User: The target is a RidA family protein from Actinomycetes: MIQSISGQTAMSKEGKHEHNGDVAAQLALSIDNIEAVLAEAGMSLSNLVRLNVYTTDVDLLFQHHGVLAGRLGAAGVSPTTTMLGVMRLAIPGQMVELEGTAVA

The starting minibinder is: SAEERAERRALRMAREEGFTVDRVPVPEEGAYVVLMKFNPDPDYIYRAVILDANADIVEDVELEPEDDAVAARRRLPGGVYFFLFKREPRPQ

Co-folded model of the target and the binder:
Amino acid sequence: MIQSISGQTAMSKEGKHEHNGDVAAQLALSIDNIEAVLAEAGMSLSNLVRLNVYTTDVDLLFQHHGVLAGRLGAAGVSPTTTMLGVMRLAIPGQMVELEGTAVA
Amino acid sequence: SAEERAERRALRMAREEGFTVDRVPVPEEGAYVVLMKFNPDPDYIYRAVILDANADIVEDVELEPEDDAVAARRRLPGGVYFFLFKREPRPQ
Repeated sequence: MIQSISGQTAMSKEGKHEHNGDVAAQLALSIDNIEAVLAEAGMSLSNLVRLNVYTTDVDLLFQHHGVLAGRLGAAGVSPTTTMLGVMRLAIPGQMVELEGTAVA
Repeated sequence: SAEERAERRALRMAREEGFTVDRVPVPEEGAYVVLMKFNPDPDYIYRAVILDANADIVEDVELEPEDDAVAARRRLPGGVYFFLFKREPRPQ
């Protein structure tokens, strides 16, 4: 089974973008939202094979990549990962967006 | 088209050489790109190849250690790219 994961951001359950100005917190919540999407498909982070990271500041995100590395390491996976620096993302204050592919 | 030819080359490399393939559109203004693997296995080397939409190899590199990852950094002009990743046992 192959699951595509559309771009996930730091959105709360109420549909508000959270943590403006705090890339580490945005990254953590974006990973949580990836995990929630996977759970709906009966999967977990352990099923990730590909991850795409979009950020407005590559150097800043990389300074905080331990947030992502820690979650992936705890799940025992090392998906292929690309990080793209973009001029801006769709939501005001958004600094990061994650998409990817999972396989079960 | 040239992009279809590039995709066929990428899929051949995946099938024949063990690469994974990721089609990545880069915005018209270009992007700064990091190709990476988190938590790499120290017994392996990690290699990345970038094909452009003309089926040309524009990068073929070994990813370098950077903290708890291996990575390569590139600035790419706008267009569609195919990013290919594989790992190989480290030579003795």

All structures and binding outcomes discussed here are computed predictions, not measurements.

What does the replacement R73E do to the binder?

Reply: It is predicted to destabilize the complex greatly. Arg73, on the binder's sixth strand, only grazes the target's Val58, Asp59 and Phe62, yet with glutamate the model finds no reliable placement. Putting a negative charge near Asp59 may be the cause. The starting design remains the parent sequence.

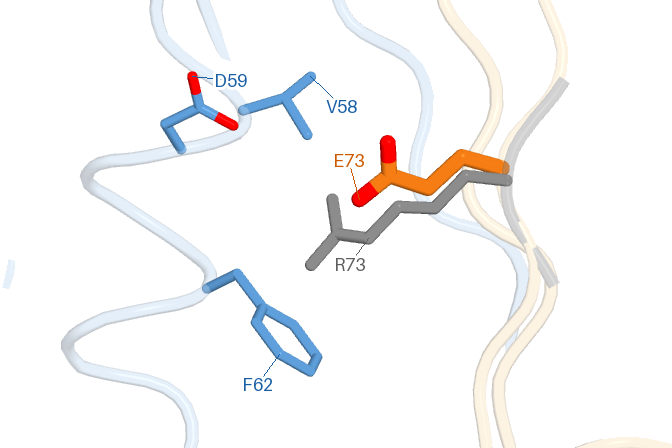
R73E beside the target's Val58, Asp59 and Phe62, with the old side chain gray, the new one orange and target residues blue. Only one of the repeated predictions is pictured each time, with dashes for its possible hydrogen bonds; the text follows the consensus of the predictions, so the two can differ.

User: What about Y32E, on the second strand?

Reply: This is a far better predicted binder and becomes the parent sequence. Like tyrosine, Glu32 rests against the target's Val58 and forms a backbone hydrogen bond with its Gly85. These unchanged contacts don't explain the gain.

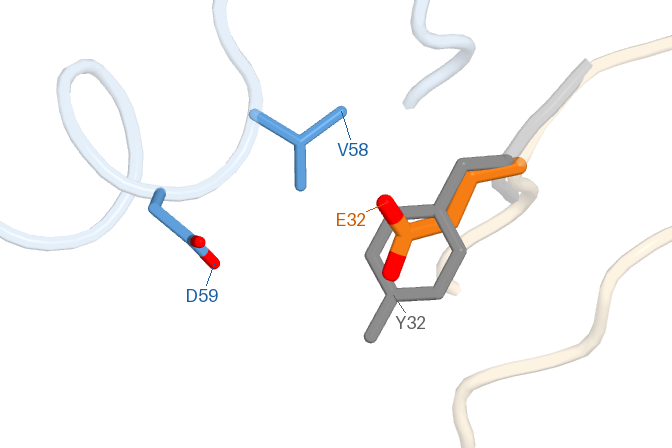
Y32E with the target's Val58 and Asp59.

User: The next step combines L35H, M36L and E66W.

Reply: It comes out behind in the prediction and is dropped. On the second strand, His35 largely gives up leucine's packing against the target's Thr82, while Leu36 keeps methionine's contacts and adds the target's Met83. Trp66, on the fifth strand, meets the target's Phe62 as glutamate does. Packing also disappears at the target's Val58, Leu84 and Pro79, suggesting a looser fit along the second strand.

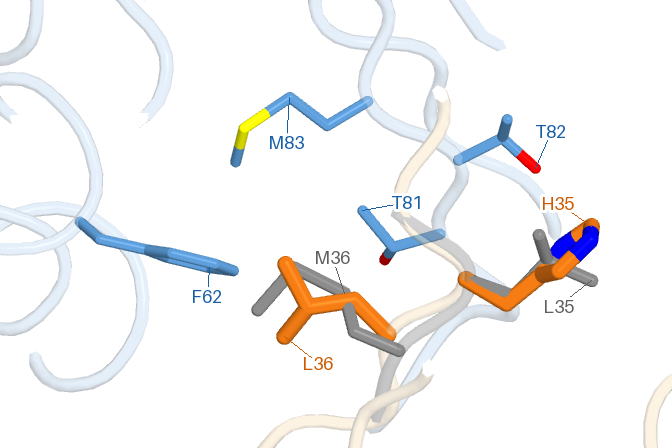
M36L and L35H with the target's Phe62, Thr81, Thr82 and Met83.

User: And N39M, A69T and F85R?

Reply: The variant is much less likely to bind, by the model, and has no dependable pose. In the parent sequence, loop residue Asn39 hydrogen-bonds to the backbone of the target's Ala69, which methionine's side chain cannot reproduce. The binder's own Ala69, on the sixth strand, skims the target's Phe62 and His65, and Phe85, on the seventh, lies against the target's Thr80. Added bulk or charge could disturb either spot.

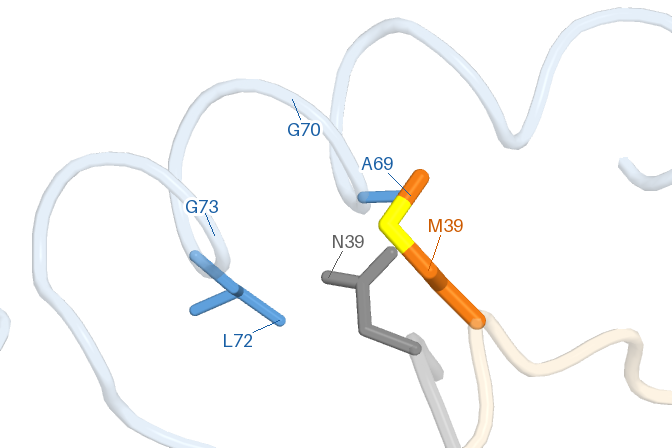
N39M, overlaid on the parent pose, with the target's Ala69, Gly70, Leu72 and Gly73.

User: How do L35H, M36N and F38Y fare, all on the second strand?

Reply: They are predicted to diminish binding sharply, leaving no trustworthy arrangement. Leu35 normally covers the target's Thr82, Met36 its Phe62 and Thr81, and Phe38 a pocket formed by its His65, Leu68, Ala69, Leu72 and Thr81. Each replacement adds polarity, which plausibly suits this largely nonpolar surface poorly.

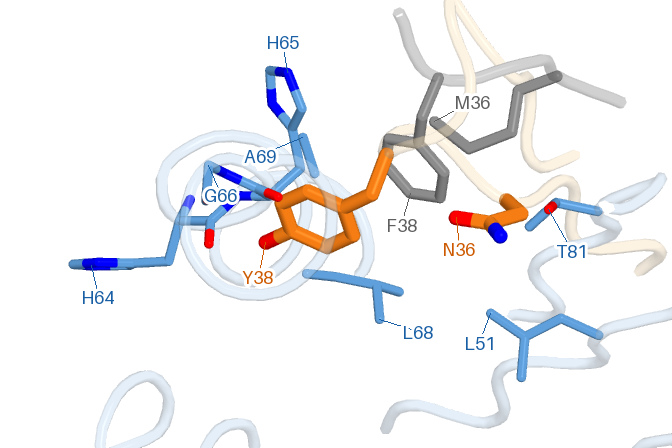
F38Y and M36N, overlaid on the parent pose, with target residues including His65, Leu68, Ala69 and Thr81.

User: What happens with V26L, P27V and E66Q?

Reply: The result is a far poorer predicted binder. Leu26, on the first strand, loses valine's faint contact with the target's Leu84, while Val27 in the adjoining loop settles against that residue. Gln66 still meets the target's Phe62, and the binder's Val24 gains contact with the target's Thr82. These shifts don't explain the drop, though removing proline may loosen the loop.

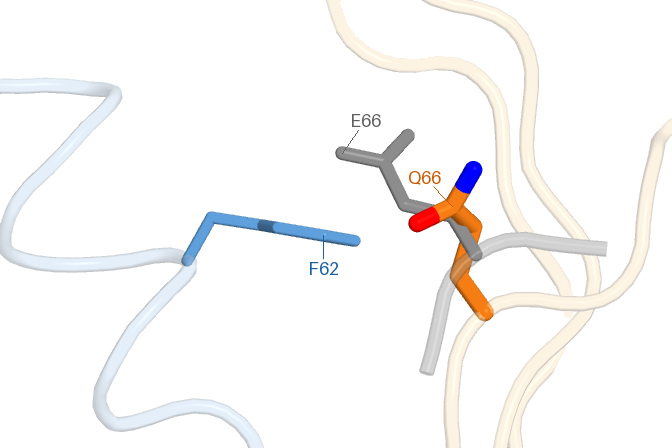
E66Q with the target's Phe62.

User: Suppose the step is D22E, V24T and L35K.

Reply: It falls far behind in the prediction, without a credible pose. On the first strand, Asp22 forms a salt bridge with the target's Arg50 and a hydrogen bond with its Asn52, and the longer glutamate may misplace the charge. Thr24 and Lys35 also put polar groups where nonpolar side chains cover the target's Leu84 and Thr82.

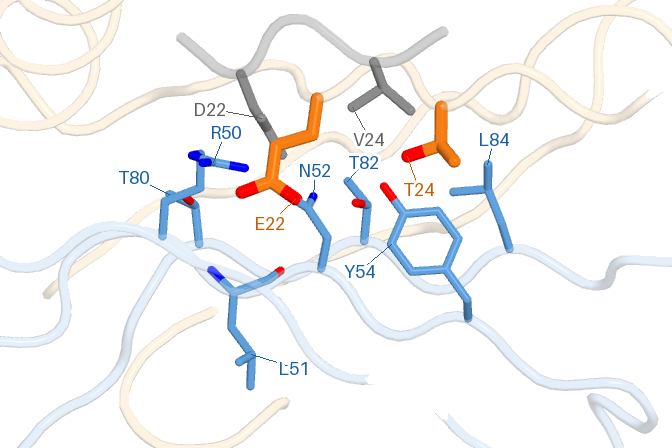
D22E and V24T, overlaid on the parent pose, with target residues including Arg50, Asn52, Thr82 and Leu84.

User: What do L35V, M36H and N39E give?

Reply: They are predicted to destabilize the complex severely, and no convincing placement emerges. Valine has less reach toward the target's Thr82, histidine is more polar than the methionine against its Phe62, and glutamate lacks Asn39's side-chain hydrogen-bond donor. Any of these could contribute.

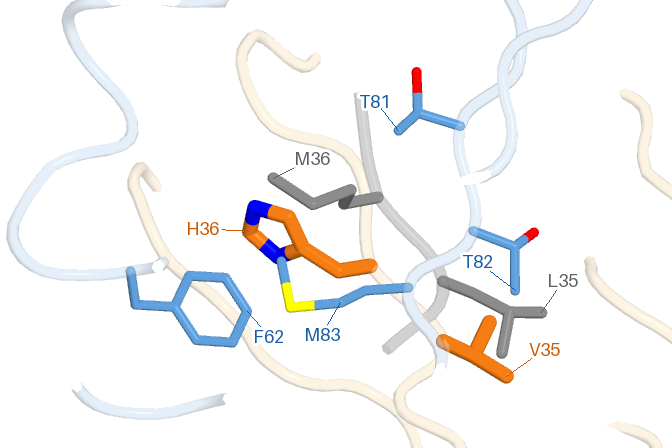
M36H and L35V with the target's Phe62, Thr81, Thr82 and Met83.

User: And D22R with F38H and E66N?

Reply: By the model, binding becomes far less likely, and the pose is uncertain. Arg22 would face the target's Arg50 with a like charge, His38 offers the pocket a smaller, more polar ring, and Asn66 has less reach toward the target's Phe62. Their effects can't be separated.

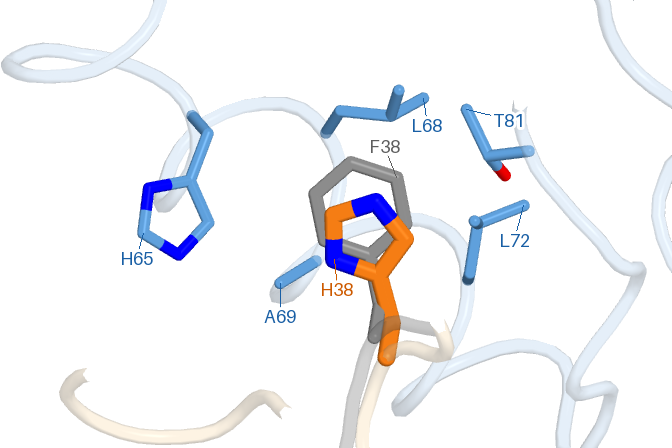
F38H with the target's His65, Leu68, Ala69, Leu72 and Thr81.

User: What does D22N do alone?

Reply: It gives a poorer predicted binder, so the parent sequence stands. Asn22 still lies against the target's Arg50 and hydrogen-bonds to its Asn52, now also to its Thr82. The neutral amide forfeits the salt bridge, which may account for the setback in this sequence.

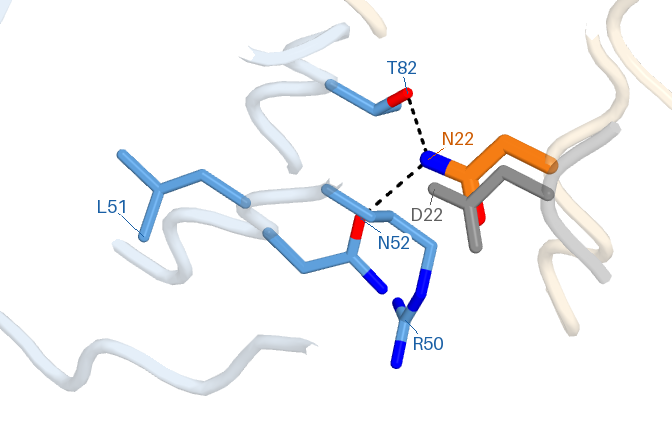
D22N with the target's Arg50, Leu51, Asn52 and Thr82.

User: And D22N together with K37V and F82W?

Reply: This combination is predicted to boost binding, and all three replacements enter the parent sequence. Asn22 now hydrogen-bonds to the target's Arg50 as well as its Asn52 and Thr82. On the second strand, Val37 trades lysine's hydrogen bond to the target's Ser78 backbone, and its packing on Pro79 and Thr80, for packing against Ser78. The binder's Asn39 gains a backbone hydrogen bond to that serine. Valine favors strands and may steady this stretch. Trp82, on the seventh strand, makes no lasting target contact, just like the phenylalanine, so any effect is presumably indirect.

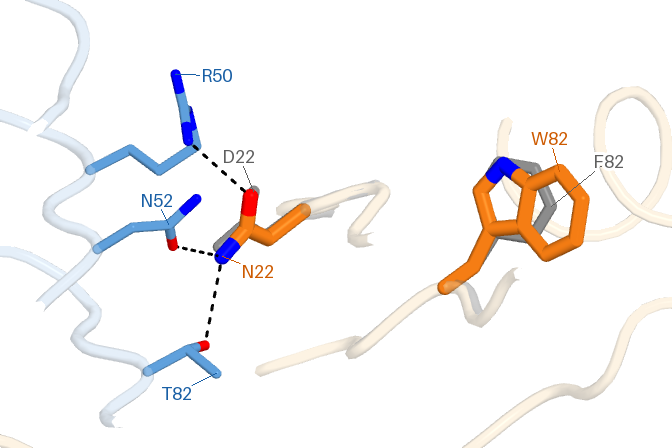
D22N and F82W with the target's Arg50, Asn52 and Thr82.

User: How about E29R, F38W and F85W?

Reply: They come out far behind in the prediction. Loop residue Arg29 keeps glutamate's contact with the target's Met87, Trp38 occupies the same pocket, and Trp85 touches the target's Thr81 in addition to Thr80. The contacts leave the loss unexplained, although the larger rings could strain the fit.

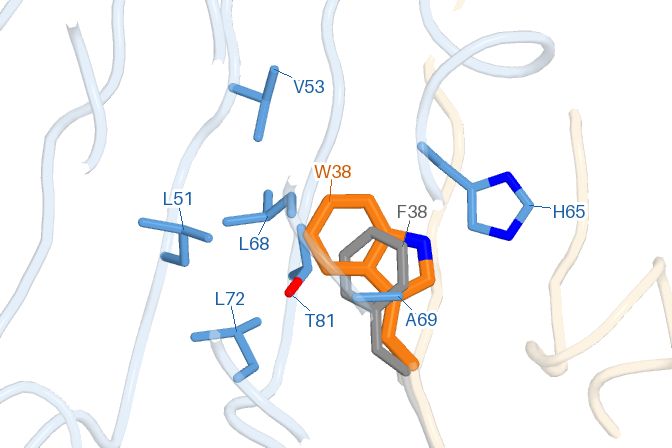
F38W with target residues including His65, Leu68, Ala69, Leu72 and Thr81.

User: What about V21Q, on the first strand?

Reply: Predicted binding is essentially unchanged, and Val21 stays. Either side chain only brushes the target's Arg50, so the interface seems to ask little of this position.

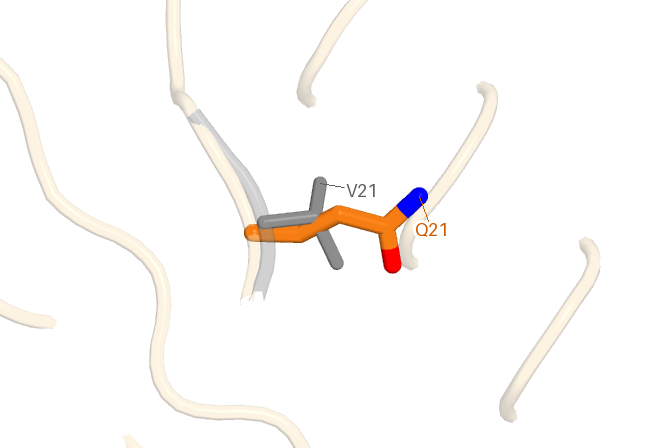
V21Q, with no target residue near enough to draw.

User: The next step is V26M, M36L and D67G.

Reply: It comes out about level in the prediction and isn't kept. Met26 packs more fully against the target's Leu84. Leu36 keeps the target's Thr81 and Met83 but loses its Phe62. Loop residue Gly67 gives up most of aspartate's contact with the target's His65, which gains a hydrogen bond from the backbone of the binder's Asp68. Gains and losses may cancel.

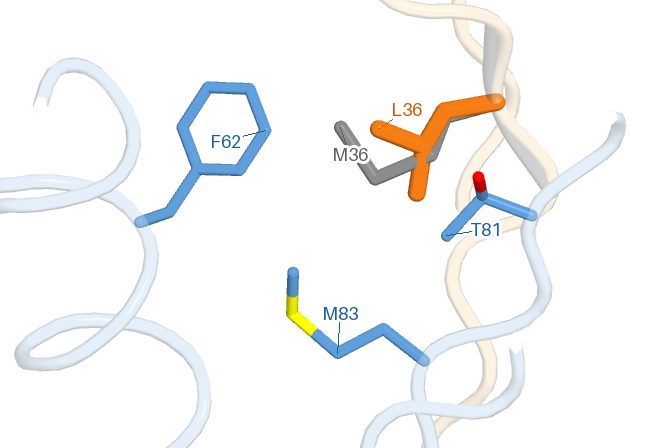
M36L with the target's Phe62, Thr81 and Met83.

User: What follows from M36Y, F38Y and F83N?

Reply: Binding is predicted to diminish greatly. Tyr36 preserves methionine's contacts, but Tyr38 loses the target's Thr81 and the backbone hydrogen bond to its Ser78. Asn83, on the seventh strand, swaps packing against the target's Thr82 for a hydrogen bond. Although the binder's Val24 gains that threonine, Leu35 loses it, and Asn39 loses its bonds to the target's Ala69 and Ser78. The added hydroxyls may unseat the end of the second strand.

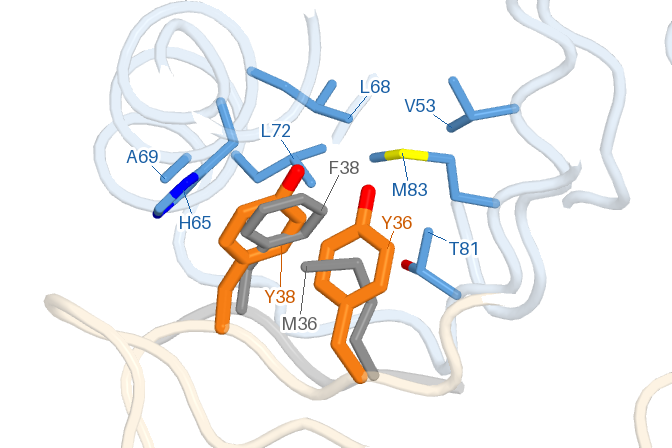
F38Y and M36Y with target residues including His65, Leu68, Leu72, Thr81 and Met83.

User: What if N22D restores the aspartate?

Reply: The prediction hardly moves, and Asn22 stays. Asp22 regains the salt bridge with the target's Arg50 while hydrogen-bonding to its Asn52 and Thr82. Charge here appears optional in this parent sequence, so the earlier combined gain points to K37V, F82W or both.

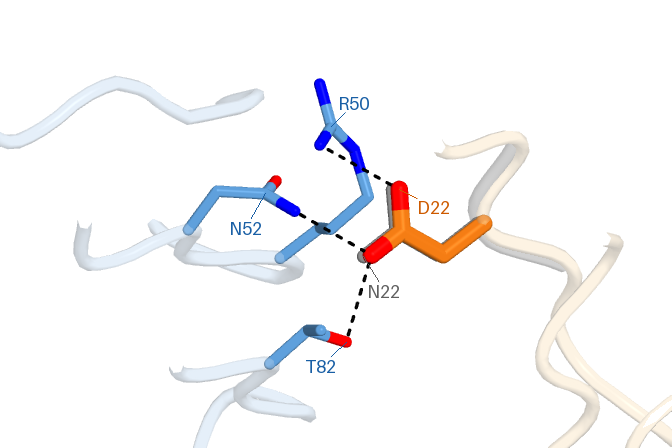
N22D with the target's Arg50, Asn52 and Thr82.

User: And N22L?

Reply: Leucine makes a much poorer predicted binder. It still rests against the target's Arg50 but cannot form asparagine's hydrogen bonds to Arg50, Asn52 and Thr82. The binder's Phe85 also takes over from Leu35 against that threonine. As leucine and asparagine are similar in size, the missing polar group is the likely cause.

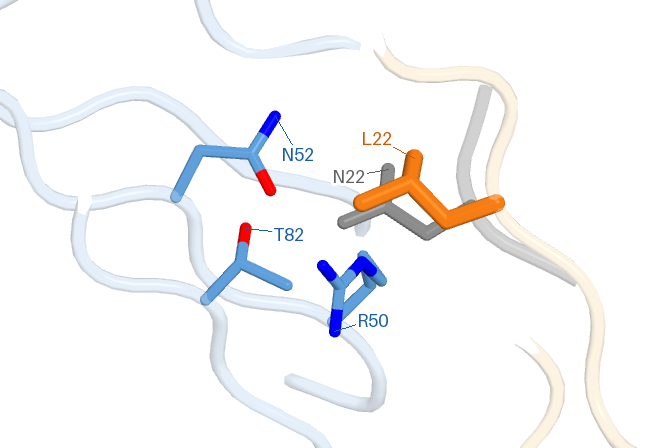
N22L with the target's Arg50, Asn52 and Thr82.

User: What about V24E, D67R and F85H?

Reply: The variant is about as likely to bind, by the model, and isn't adopted. Glu24 exchanges packing on the target's Leu84 for hydrogen bonds to its Asn52 and Tyr54, but sits near its negatively charged Glu99. Arg67 keeps the target's His65 and bonds to the backbone of its Phe62 and Gln63. His85 keeps the target's Thr80 and bonds to the Thr81 backbone. The binder's Thr20 and Asp68 also gain contacts. Lost packing and charge repulsion may offset these additions.

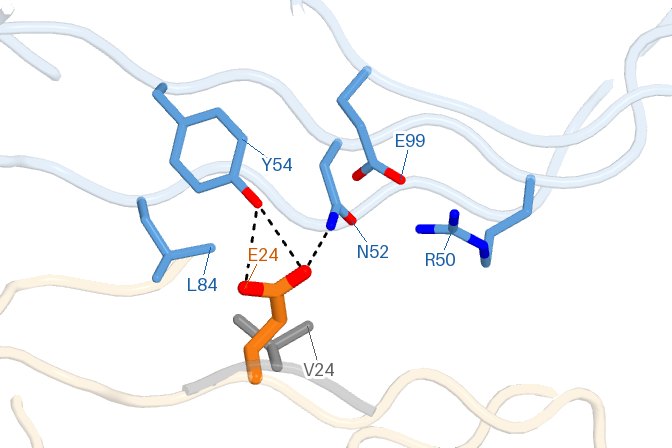
V24E with the target's Arg50, Asn52, Tyr54, Leu84 and Glu99.

User: Which design is best overall?

Reply: The one carrying D22N, Y32E, K37V and F82W is a far better predicted binder than the start, with a confidently modelled interface. Its sequence is: SAEERAERRALRMAREEGFTVNRVPVPEEGAEVVLMVFNPDPDYIYRAVILDANADIVEDVELEPEDDAVAARRRLPGGVYWFLFKREPRPQ

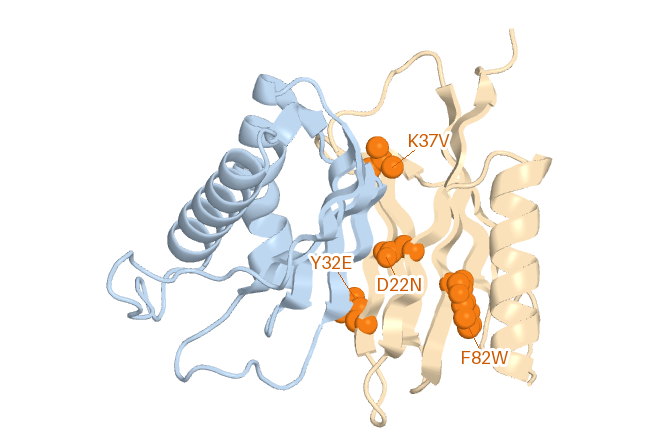
The final complex, with the target pale blue, the binder pale orange and side chains differing from the start as orange spheres.

User: What does this target want from a binder?

Reply: The predictions favor a strand that pairs with the target's, with binder positions 32, 34 and 36 making backbone hydrogen bonds to the target's Gly85, Met83 and Thr81. They favor nonpolar side chains along it: Leu35 against the target's Thr82, methionine or perhaps leucine at 36, and Phe38 in the pocket by the target's Leu68 and Leu72. Binder Asn39 secures the strand's end, and Phe83 also covers the target's Thr82.

Binder position 22 does best with a short hydrogen-bonding side chain, asparagine or aspartate, facing the target's Arg50 and Asn52. Arg73 is worth keeping, as it forms a salt bridge with the target's Asp59 in the final model. Glutamate is preferred to tyrosine at 32 despite lying near that same aspartate, and Val37 and Trp82 are favored as a pair.

The predictions argue against glutamate at 73 and leucine at 22. They also discourage polar residues at 35 and 36 and other rings at 38, though that evidence comes only from combined replacements.